# Shaping an antibody to an Enterococcus SseB domain protein

The binder covers an exposed strand edge, a neighbouring helix and their flanking loops, a surface of hydrophobic patches bordered by charges. This surface belongs to an Enterococcus protein containing the C-terminal domain of enhanced serine sensitivity protein SseB.

Target sequence: MSIGIPREYPEFFVDKCKKIFKKETKINKAFLLQMVRKNLQKSYLLVIDSKDEDQILPYVSISNKVQKYLGKEDILDIISLNSDFGRNVTKEYNPFYEK

Starting antibody Fv: VH: QVQLVQSGAEVKKPGSSVKVSCKASGGSISDYGISWVRQAPGQGLEWMGWIILLYGMTNYAQKFQGRVIITADESSNTAYMELNSLKSEDTAVYYCAKGRGRGKVRVVGANPGILDIWGQGTMVTVSS VL: DIVLTQTPLSLPVSLGDQASISCRSSQSLQNEDGENFLHWYLQKPGQSPKLLIYKASERFSGVPDRFSGSGSGTDFTLKISRVEAEDLGVYFCSQNVRYARLTFGAGTKLELK

Modelled complex:
């Protein structure tokens, strides 16, 4: 499994996410990465730093808002930056959104 | 179709530990969120924690923090729950259960909350 | 923690009766899109729990249409239009609105009079 910046960066999706997140006063930072598994299956990783405690409803609401801007074959996982995985995978990258 | 088969019943002494296995078939264990839920005799359901192996993520109910360890092994397609420092109050049936599959977008940590496939349960009896 | 309170704890019925089970949450289970993260399980005697209803009103695959879920926010109801012998057991509500954490109601035992 490898994780990094997408080679074909999804500019349209990212631009829509920025607009959505500006309206969401709780979002501090967001990173977009791509995971490629051994079988070459690809998925996007959206890593979000939010002011909310461990509530999942804000992340579910975000998922519903961003889903329609993904390509038909695109798969997305949304992950909290407040996790060991989220912190480790993002530490060498810049966020695409920061408040 | 996914199936979850658990290890057999165990009798333990207070102060010891138990490790219950949950073998999955019908897909890789790393593609699932796996929760552990227990039920004391004549009582309700109590969530203990979950694992999402793909991301190396675990979460434990506060009551069990420090006593429970949830792991998974991809090569054997098996999840495990270990409960340490056993007390008589830990006498229960222990279930593993799978969260529903993913859609186009997944919030990591949300899907284990709708538990669609359950193992058969493992009775753990703690007595002196 | 979010507390789920089920009523009644025991519900004696005759076959063919309508049954109604309540689950009340200490906090709203609804997101801004109107989705409710409240789920219902049935545990038949000697068996593992099985999913019946998810997101308050969605029937899981294979669940008969005599089962229906309703409610929003903090108040939820499971109804059985005509109780059959195979419906006897303990019904649990569950929620997952907190990140990666679950709680269950105490259960409602549906049993013959």

All structures and outcomes are computed, not measured, and reflect how a structure prediction model judges each variant's interface. Numbering runs sequentially along each chain. Antibody residues are marked heavy or light; all others are the target's. Each design is made from and compared with the template, the best design so far.

## What happens with methionine in place of heavy Tyr55 and leucine in place of heavy Arg102?

Result: Predicted affinity falls sharply. In CDR-H2, heavy Tyr55 lies against target Met35, Leu45, Ile79 and Phe85 and hydrogen-bonds to Asp77, which also forms a salt bridge with heavy Arg102 in CDR-H3. Neither replacement can supply these polar bonds, which may explain the loss. The binder shifts, leaving methionine against Tyr59 and Ile79.

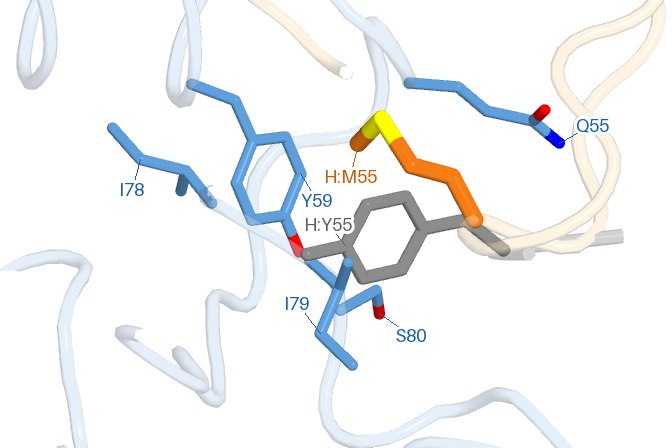
Methionine (orange) in place of heavy Tyr55 (gray, old binder overlaid on the new pose), near target Tyr59 and Ile79 (blue). These views use one predicted model apiece and draw its polar contacts as dashes; the description keeps to bonds found in a majority of the models.

## What about isoleucine in place of heavy Val105 and leucine in place of heavy Val108?

Result: The modelled interaction gets much weaker. Both valines sit where CDR-H3 pairs with the target strand. Isoleucine adds contact with Leu70, but leucine loses packing against Asp77 and Ile78, and heavy Lys104 loses hydrogen bonds. This stretch seems to have little spare room.

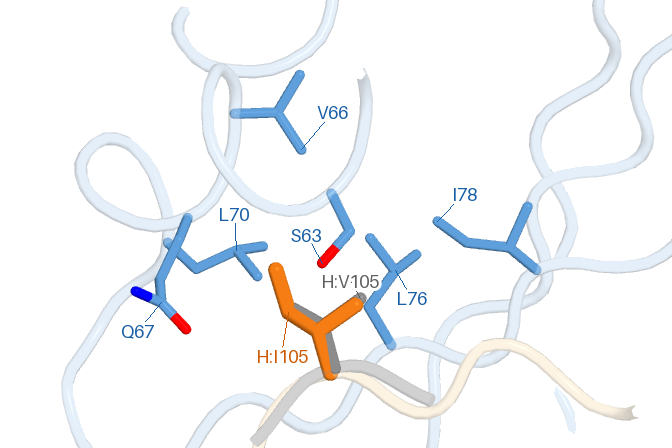
Isoleucine in place of heavy Val105, among target Ser63, Gln67, Leu70 and Leu76.

## How do leucine in place of heavy Asp31 and glutamate in place of light Tyr99 fare?

Result: Predicted affinity decreases greatly. In CDR-H1, leucine touches target Arg37 but cannot keep the salt bridge. In CDR-L3, glutamate gives up the tyrosine's contacts with Asp54, Gln55 and Ile56, perhaps repelled by that acidic loop.

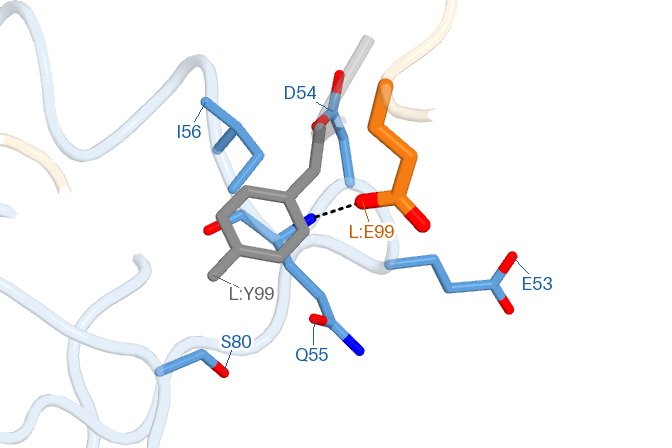
Glutamate in place of light Tyr99, with target Glu53 through Ile56.

## What follows from arginine in place of both heavy Tyr55 and heavy Lys104, with glutamine in place of light Glu32?

Result: Predicted affinity falls steeply, and the binder cannot be placed reliably. In the template, heavy Lys104 hydrogen-bonds to the backbone of target Gly71, Lys72 and Asp74, while light Glu32 in CDR-L1 pairs with Lys65. What the replacements do is unknown.

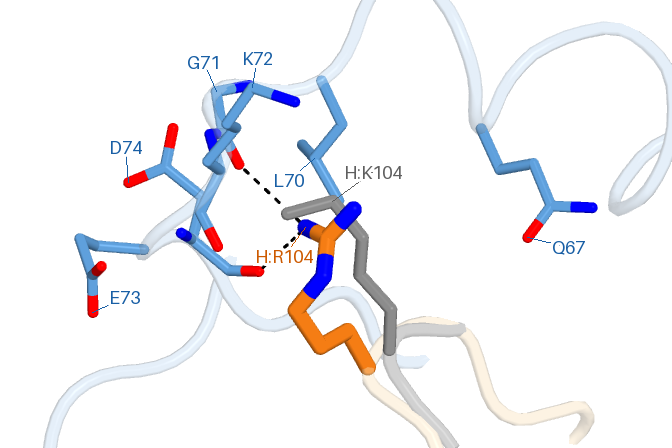
Arginine in place of heavy Lys104, with target Leu70 through Asp74.

## What about glycine in place of heavy Ser30, tyrosine in place of heavy Val108 and lysine in place of light Arg101?

Result: The modelled interaction becomes far weaker. Of the three original residues, only the valine steadily touches the target. Tyrosine keeps its backbone bond to Ile78 but loses packing against Asp77 and Ile78, again suggesting too much bulk. Light Arg98 also loses its salt bridge to Asp54.

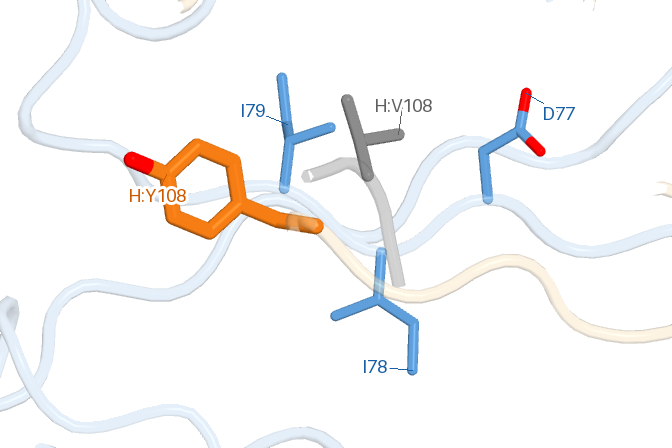
Tyrosine in place of heavy Val108, beside target Asp77, Ile78 and Ile79.

## How do phenylalanine in place of heavy Lys104, serine in place of light Phe37 and tryptophan in place of light Val97 fare?

Result: Predicted affinity decreases sharply, with no dependable binding arrangement. Phenylalanine lacks lysine's hydrogen-bonding tip, serine probably cannot cover target Leu57 and Val60 as the ring does, and tryptophan may crowd Leu57. Any of these could contribute.

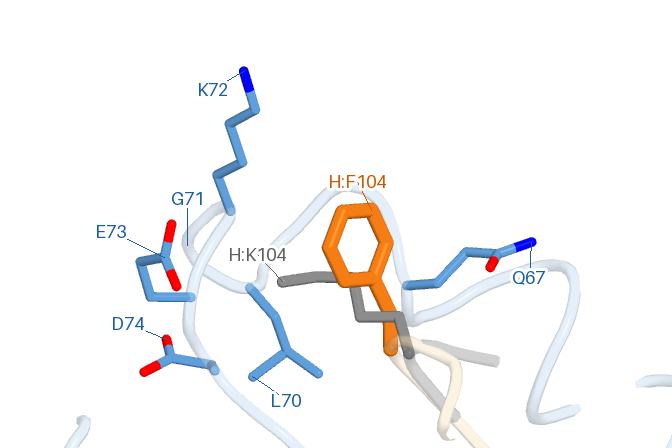
Phenylalanine in place of heavy Lys104, with target Gly71, Lys72 and Asp74.

## What comes of glycine in place of heavy Val107, aspartate in place of light Glu35 and tryptophan in place of light Asn96?

Result: Predicted affinity falls a long way. Aspartate keeps the hydrogen bond to target Asn64, and tryptophan gains contact with Ile56. Glycine, however, uncovers Tyr59 and Val60 on the helix and may loosen CDR-H3, making it a plausible cause.

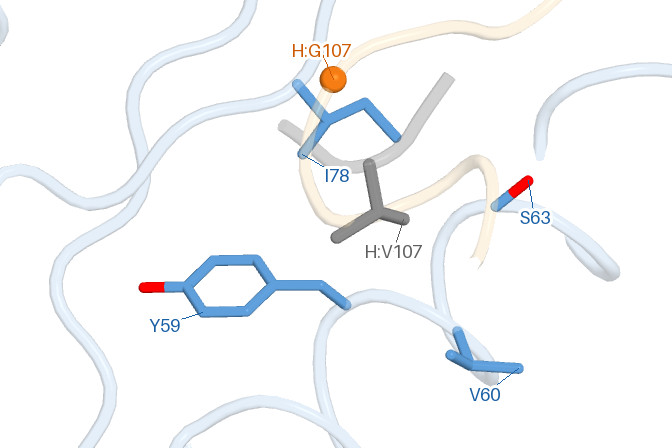
Glycine in place of heavy Val107, near target Tyr59, Val60 and Ile78.

## What about glutamate in place of heavy Ser30, glutamine in place of heavy Leu54 and isoleucine in place of heavy Tyr55?

Result: The modelled interaction gets much weaker. Glutamate finds no steady partner, and glutamine settles against target Arg37. Isoleucine keeps only Phe85 of the tyrosine's partners, and heavy Arg102 loses its bridge to Asp77. These losses probably outweigh the gain.

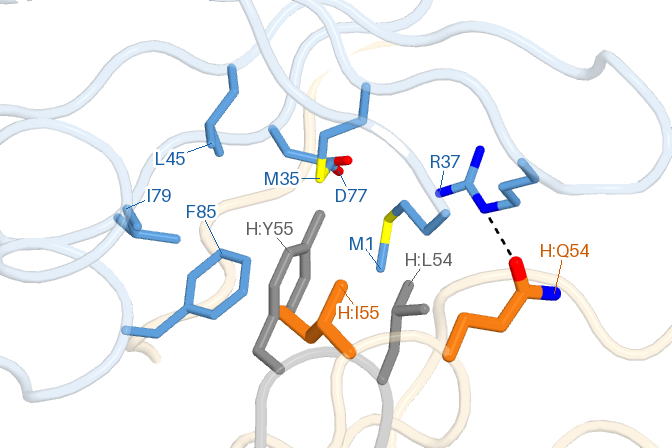
Isoleucine in place of heavy Tyr55 and glutamine in place of heavy Leu54, with target Arg37, Asp77 and Phe85.

## What happens with histidine in place of heavy Leu54, tryptophan in place of heavy Tyr55 and valine in place of heavy Ala110?

Result: A large decrease in predicted affinity follows, and the binder's position becomes uncertain. The original leucine and alanine only graze the target, so suspicion falls on tryptophan, which is bulkier than tyrosine and has no hydroxyl to offer Asp77.

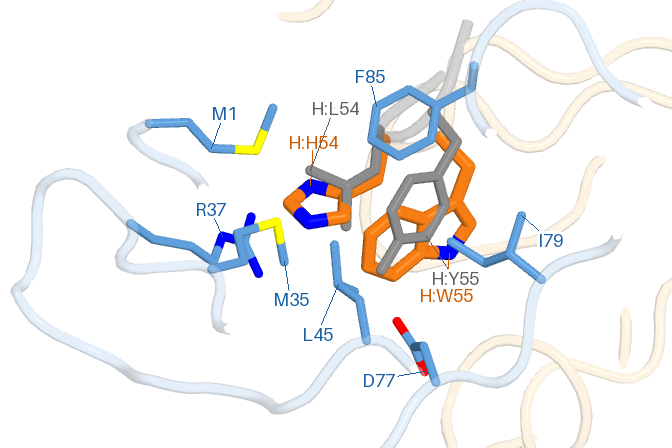
Tryptophan in place of heavy Tyr55 and histidine in place of heavy Leu54, overlaid on the template's pose near target Met35, Arg37 and Asp77.

## How do glutamine in place of heavy Arg102 and serine in place of heavy Arg106 fare?

Result: Predicted affinity falls heavily, and no trustworthy complex emerges. Both arginines form salt bridges with target Asp77 in the template, so positive charge here probably helps anchor CDR-H3.

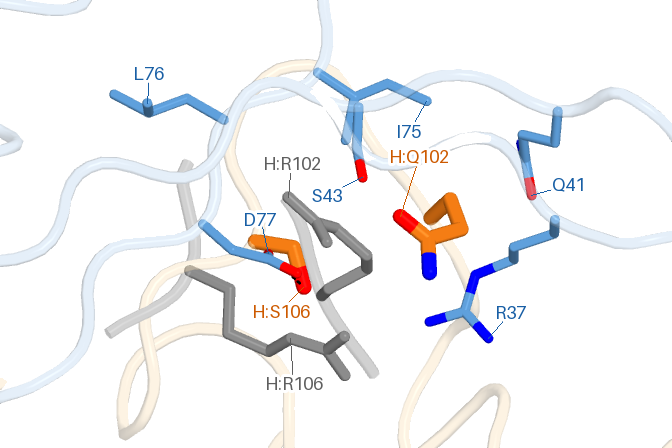
Serine in place of heavy Arg106 and glutamine in place of heavy Arg102, with target Ile75, Leu76 and Asp77.

## What about aspartate in place of light Glu35 and phenylalanine in place of light Tyr99?

Result: Predicted affinity rises, and this design becomes the template. Phenylalanine keeps the tyrosine's contacts and adds target Tyr59, while the shorter aspartate only brushes Asn64. Better seating of the ring is plausible, though neither change is tested alone.

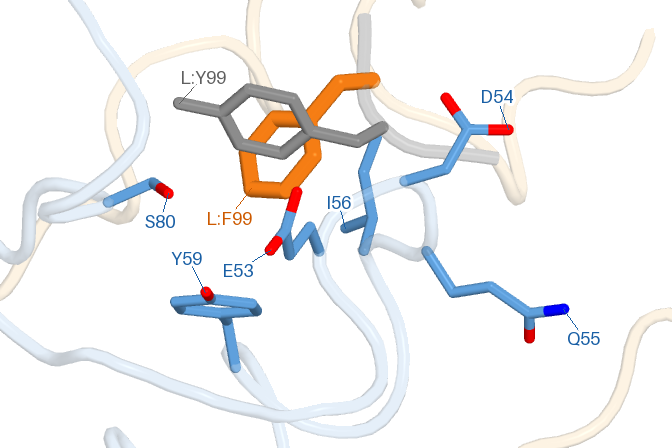
Phenylalanine in place of light Tyr99, beside target Asp54, Gln55, Ile56 and Tyr59.

## What follows from glycine in place of heavy Leu54, threonine in place of heavy Val105 and methionine in place of light Phe37?

Result: The modelled interaction gets far weaker. Glycine gives up packing against target Met35 and Arg37, and methionine lets go of Leu57 and Val60. Threonine loses Gln67 and brings a polar group near Leu76 and Ile78. Reduced hydrophobic contact is the likely common thread.

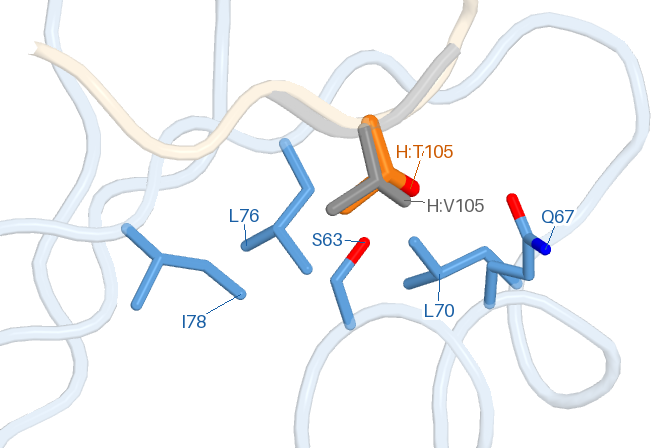
Threonine in place of heavy Val105, among target Ser63, Gln67, Leu76 and Ile78.

## What comes of glutamate in place of both heavy Ser30 and heavy Ala110, with isoleucine in place of light Asn96?

Result: Predicted affinity increases, and all three changes enter the template. Heavy Glu30 forms a salt bridge with target Arg37, while the other two meet Ile56 much as before. The bridge may help, although the same glutamate finds no partner in an earlier design.

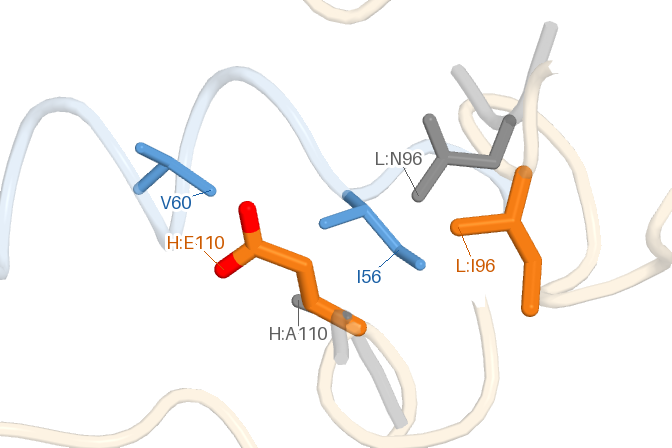
Glutamate in place of heavy Ala110 and isoleucine in place of light Asn96, near target Ile56 and Val60.

## How does aspartate in place of both heavy Gly103 and heavy Asn111 fare, with asparagine in place of heavy Gly109?

Result: The modelled interaction gets stronger, so these CDR-H3 changes carry forward. Asparagine hydrogen-bonds to target Gln55, whereas glycine only skims Ile56. The aspartates make little or no contact. The new bond, or a stiffer loop with fewer glycines, could explain the gain.

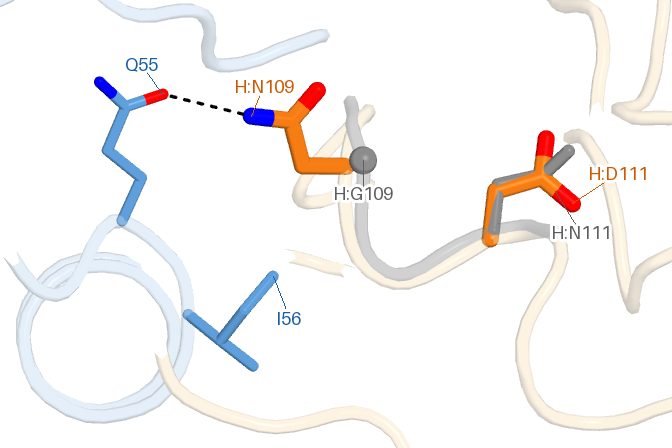
Asparagine in place of heavy Gly109 and aspartate in place of heavy Asn111, with target Gln55 and Ile56.

## What happens with asparagine in place of heavy Tyr55 and methionine in place of heavy Glu110?

Result: Predicted affinity decreases steeply, leaving the binder's placement in doubt. Asparagine seems too small and polar to cover target Met35, Leu45 and Phe85. Methionine's effect beside Ile56 cannot be separated out.

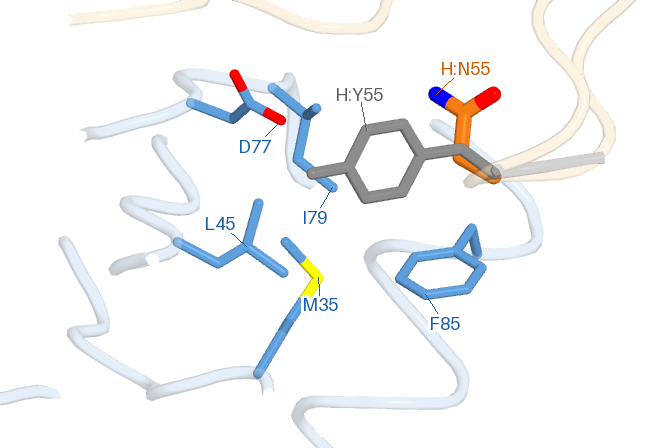
Asparagine in place of heavy Tyr55, overlaid on the template's pose near target Met35, Leu45, Asp77 and Phe85.

## What about isoleucine in place of heavy Leu54, glycine in place of heavy Glu110 and glutamate in place of light Leu29?

Result: Predicted affinity falls, and the template stays. Isoleucine preserves contact with target Met1, and light position 29 still only grazes Leu57. Glycine gives up packing against Ile56, and light Glu32 loses a hydrogen bond to Ser61; either loss may matter.

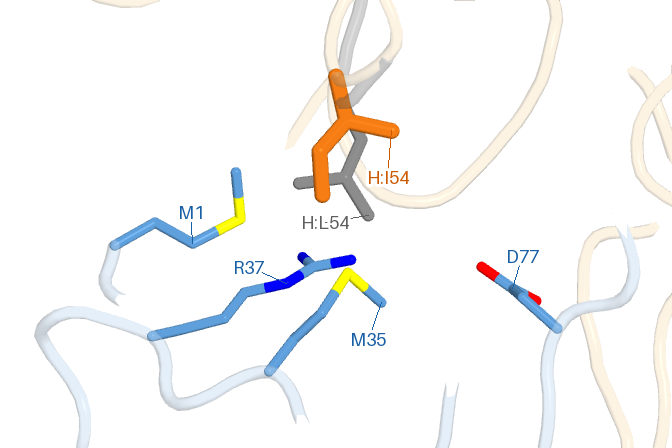
Isoleucine in place of heavy Leu54, near target Met1, Met35 and Arg37.

## What does this target want from a binder?

The best design combines heavy Glu30, Asp103, Asn109, Glu110 and Asp111 with light Asp35, Ile96 and Phe99. Its modelled interaction is far stronger than the starting design's, and its interface is confidently predicted.

Final sequence: VH: QVQLVQSGAEVKKPGSSVKVSCKASGGSIEDYGISWVRQAPGQGLEWMGWIILLYGMTNYAQKFQGRVIITADESSNTAYMELNSLKSEDTAVYYCAKGRGRDKVRVVNEDPGILDIWGQGTMVTVSS VL: DIVLTQTPLSLPVSLGDQASISCRSSQSLQNEDGDNFLHWYLQKPGQSPKLLIYKASERFSGVPDRFSGSGSGTDFTLKISRVEAEDLGVYFCSQIVRFARLTFGAGTKLELK

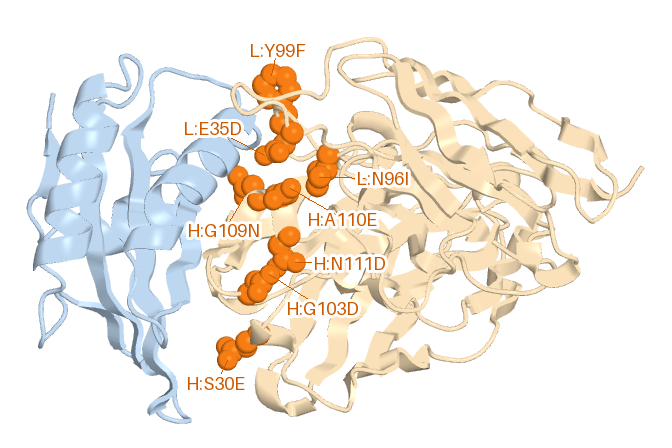
The final complex, with the target pale blue, the binder pale orange and side chains that differ from the start as orange spheres.

Because changes always come in groups, preferences at single positions are inferences. The predictions favor a CDR-H3 that pairs its backbone with target Leu76 and Ile78, with compact valines at heavy 105, 107 and 108. They also favor heavy Lys104 against the target loop's backbone, and heavy Arg102 and Arg106 beside Asp77. Heavy Tyr55 combines hydrophobic cover with a hydrogen bond to Asp77, and every design replacing it has far lower predicted affinity.

Along the helix, the predictions favor light Phe37 over Leu57 and Val60, with acidic CDR-L1 residues facing Ser61, Asn64 and Lys65. Gains accompany changes around this core, including a hydrogen-bonding side chain at heavy 109, although the contacts gained by heavy Glu30 and light Phe99 are not evident in the final complex.

The predictions argue against enlarging the valines along the strand, removing Asp77's partners, or trimming side chains that cover hydrophobic patches.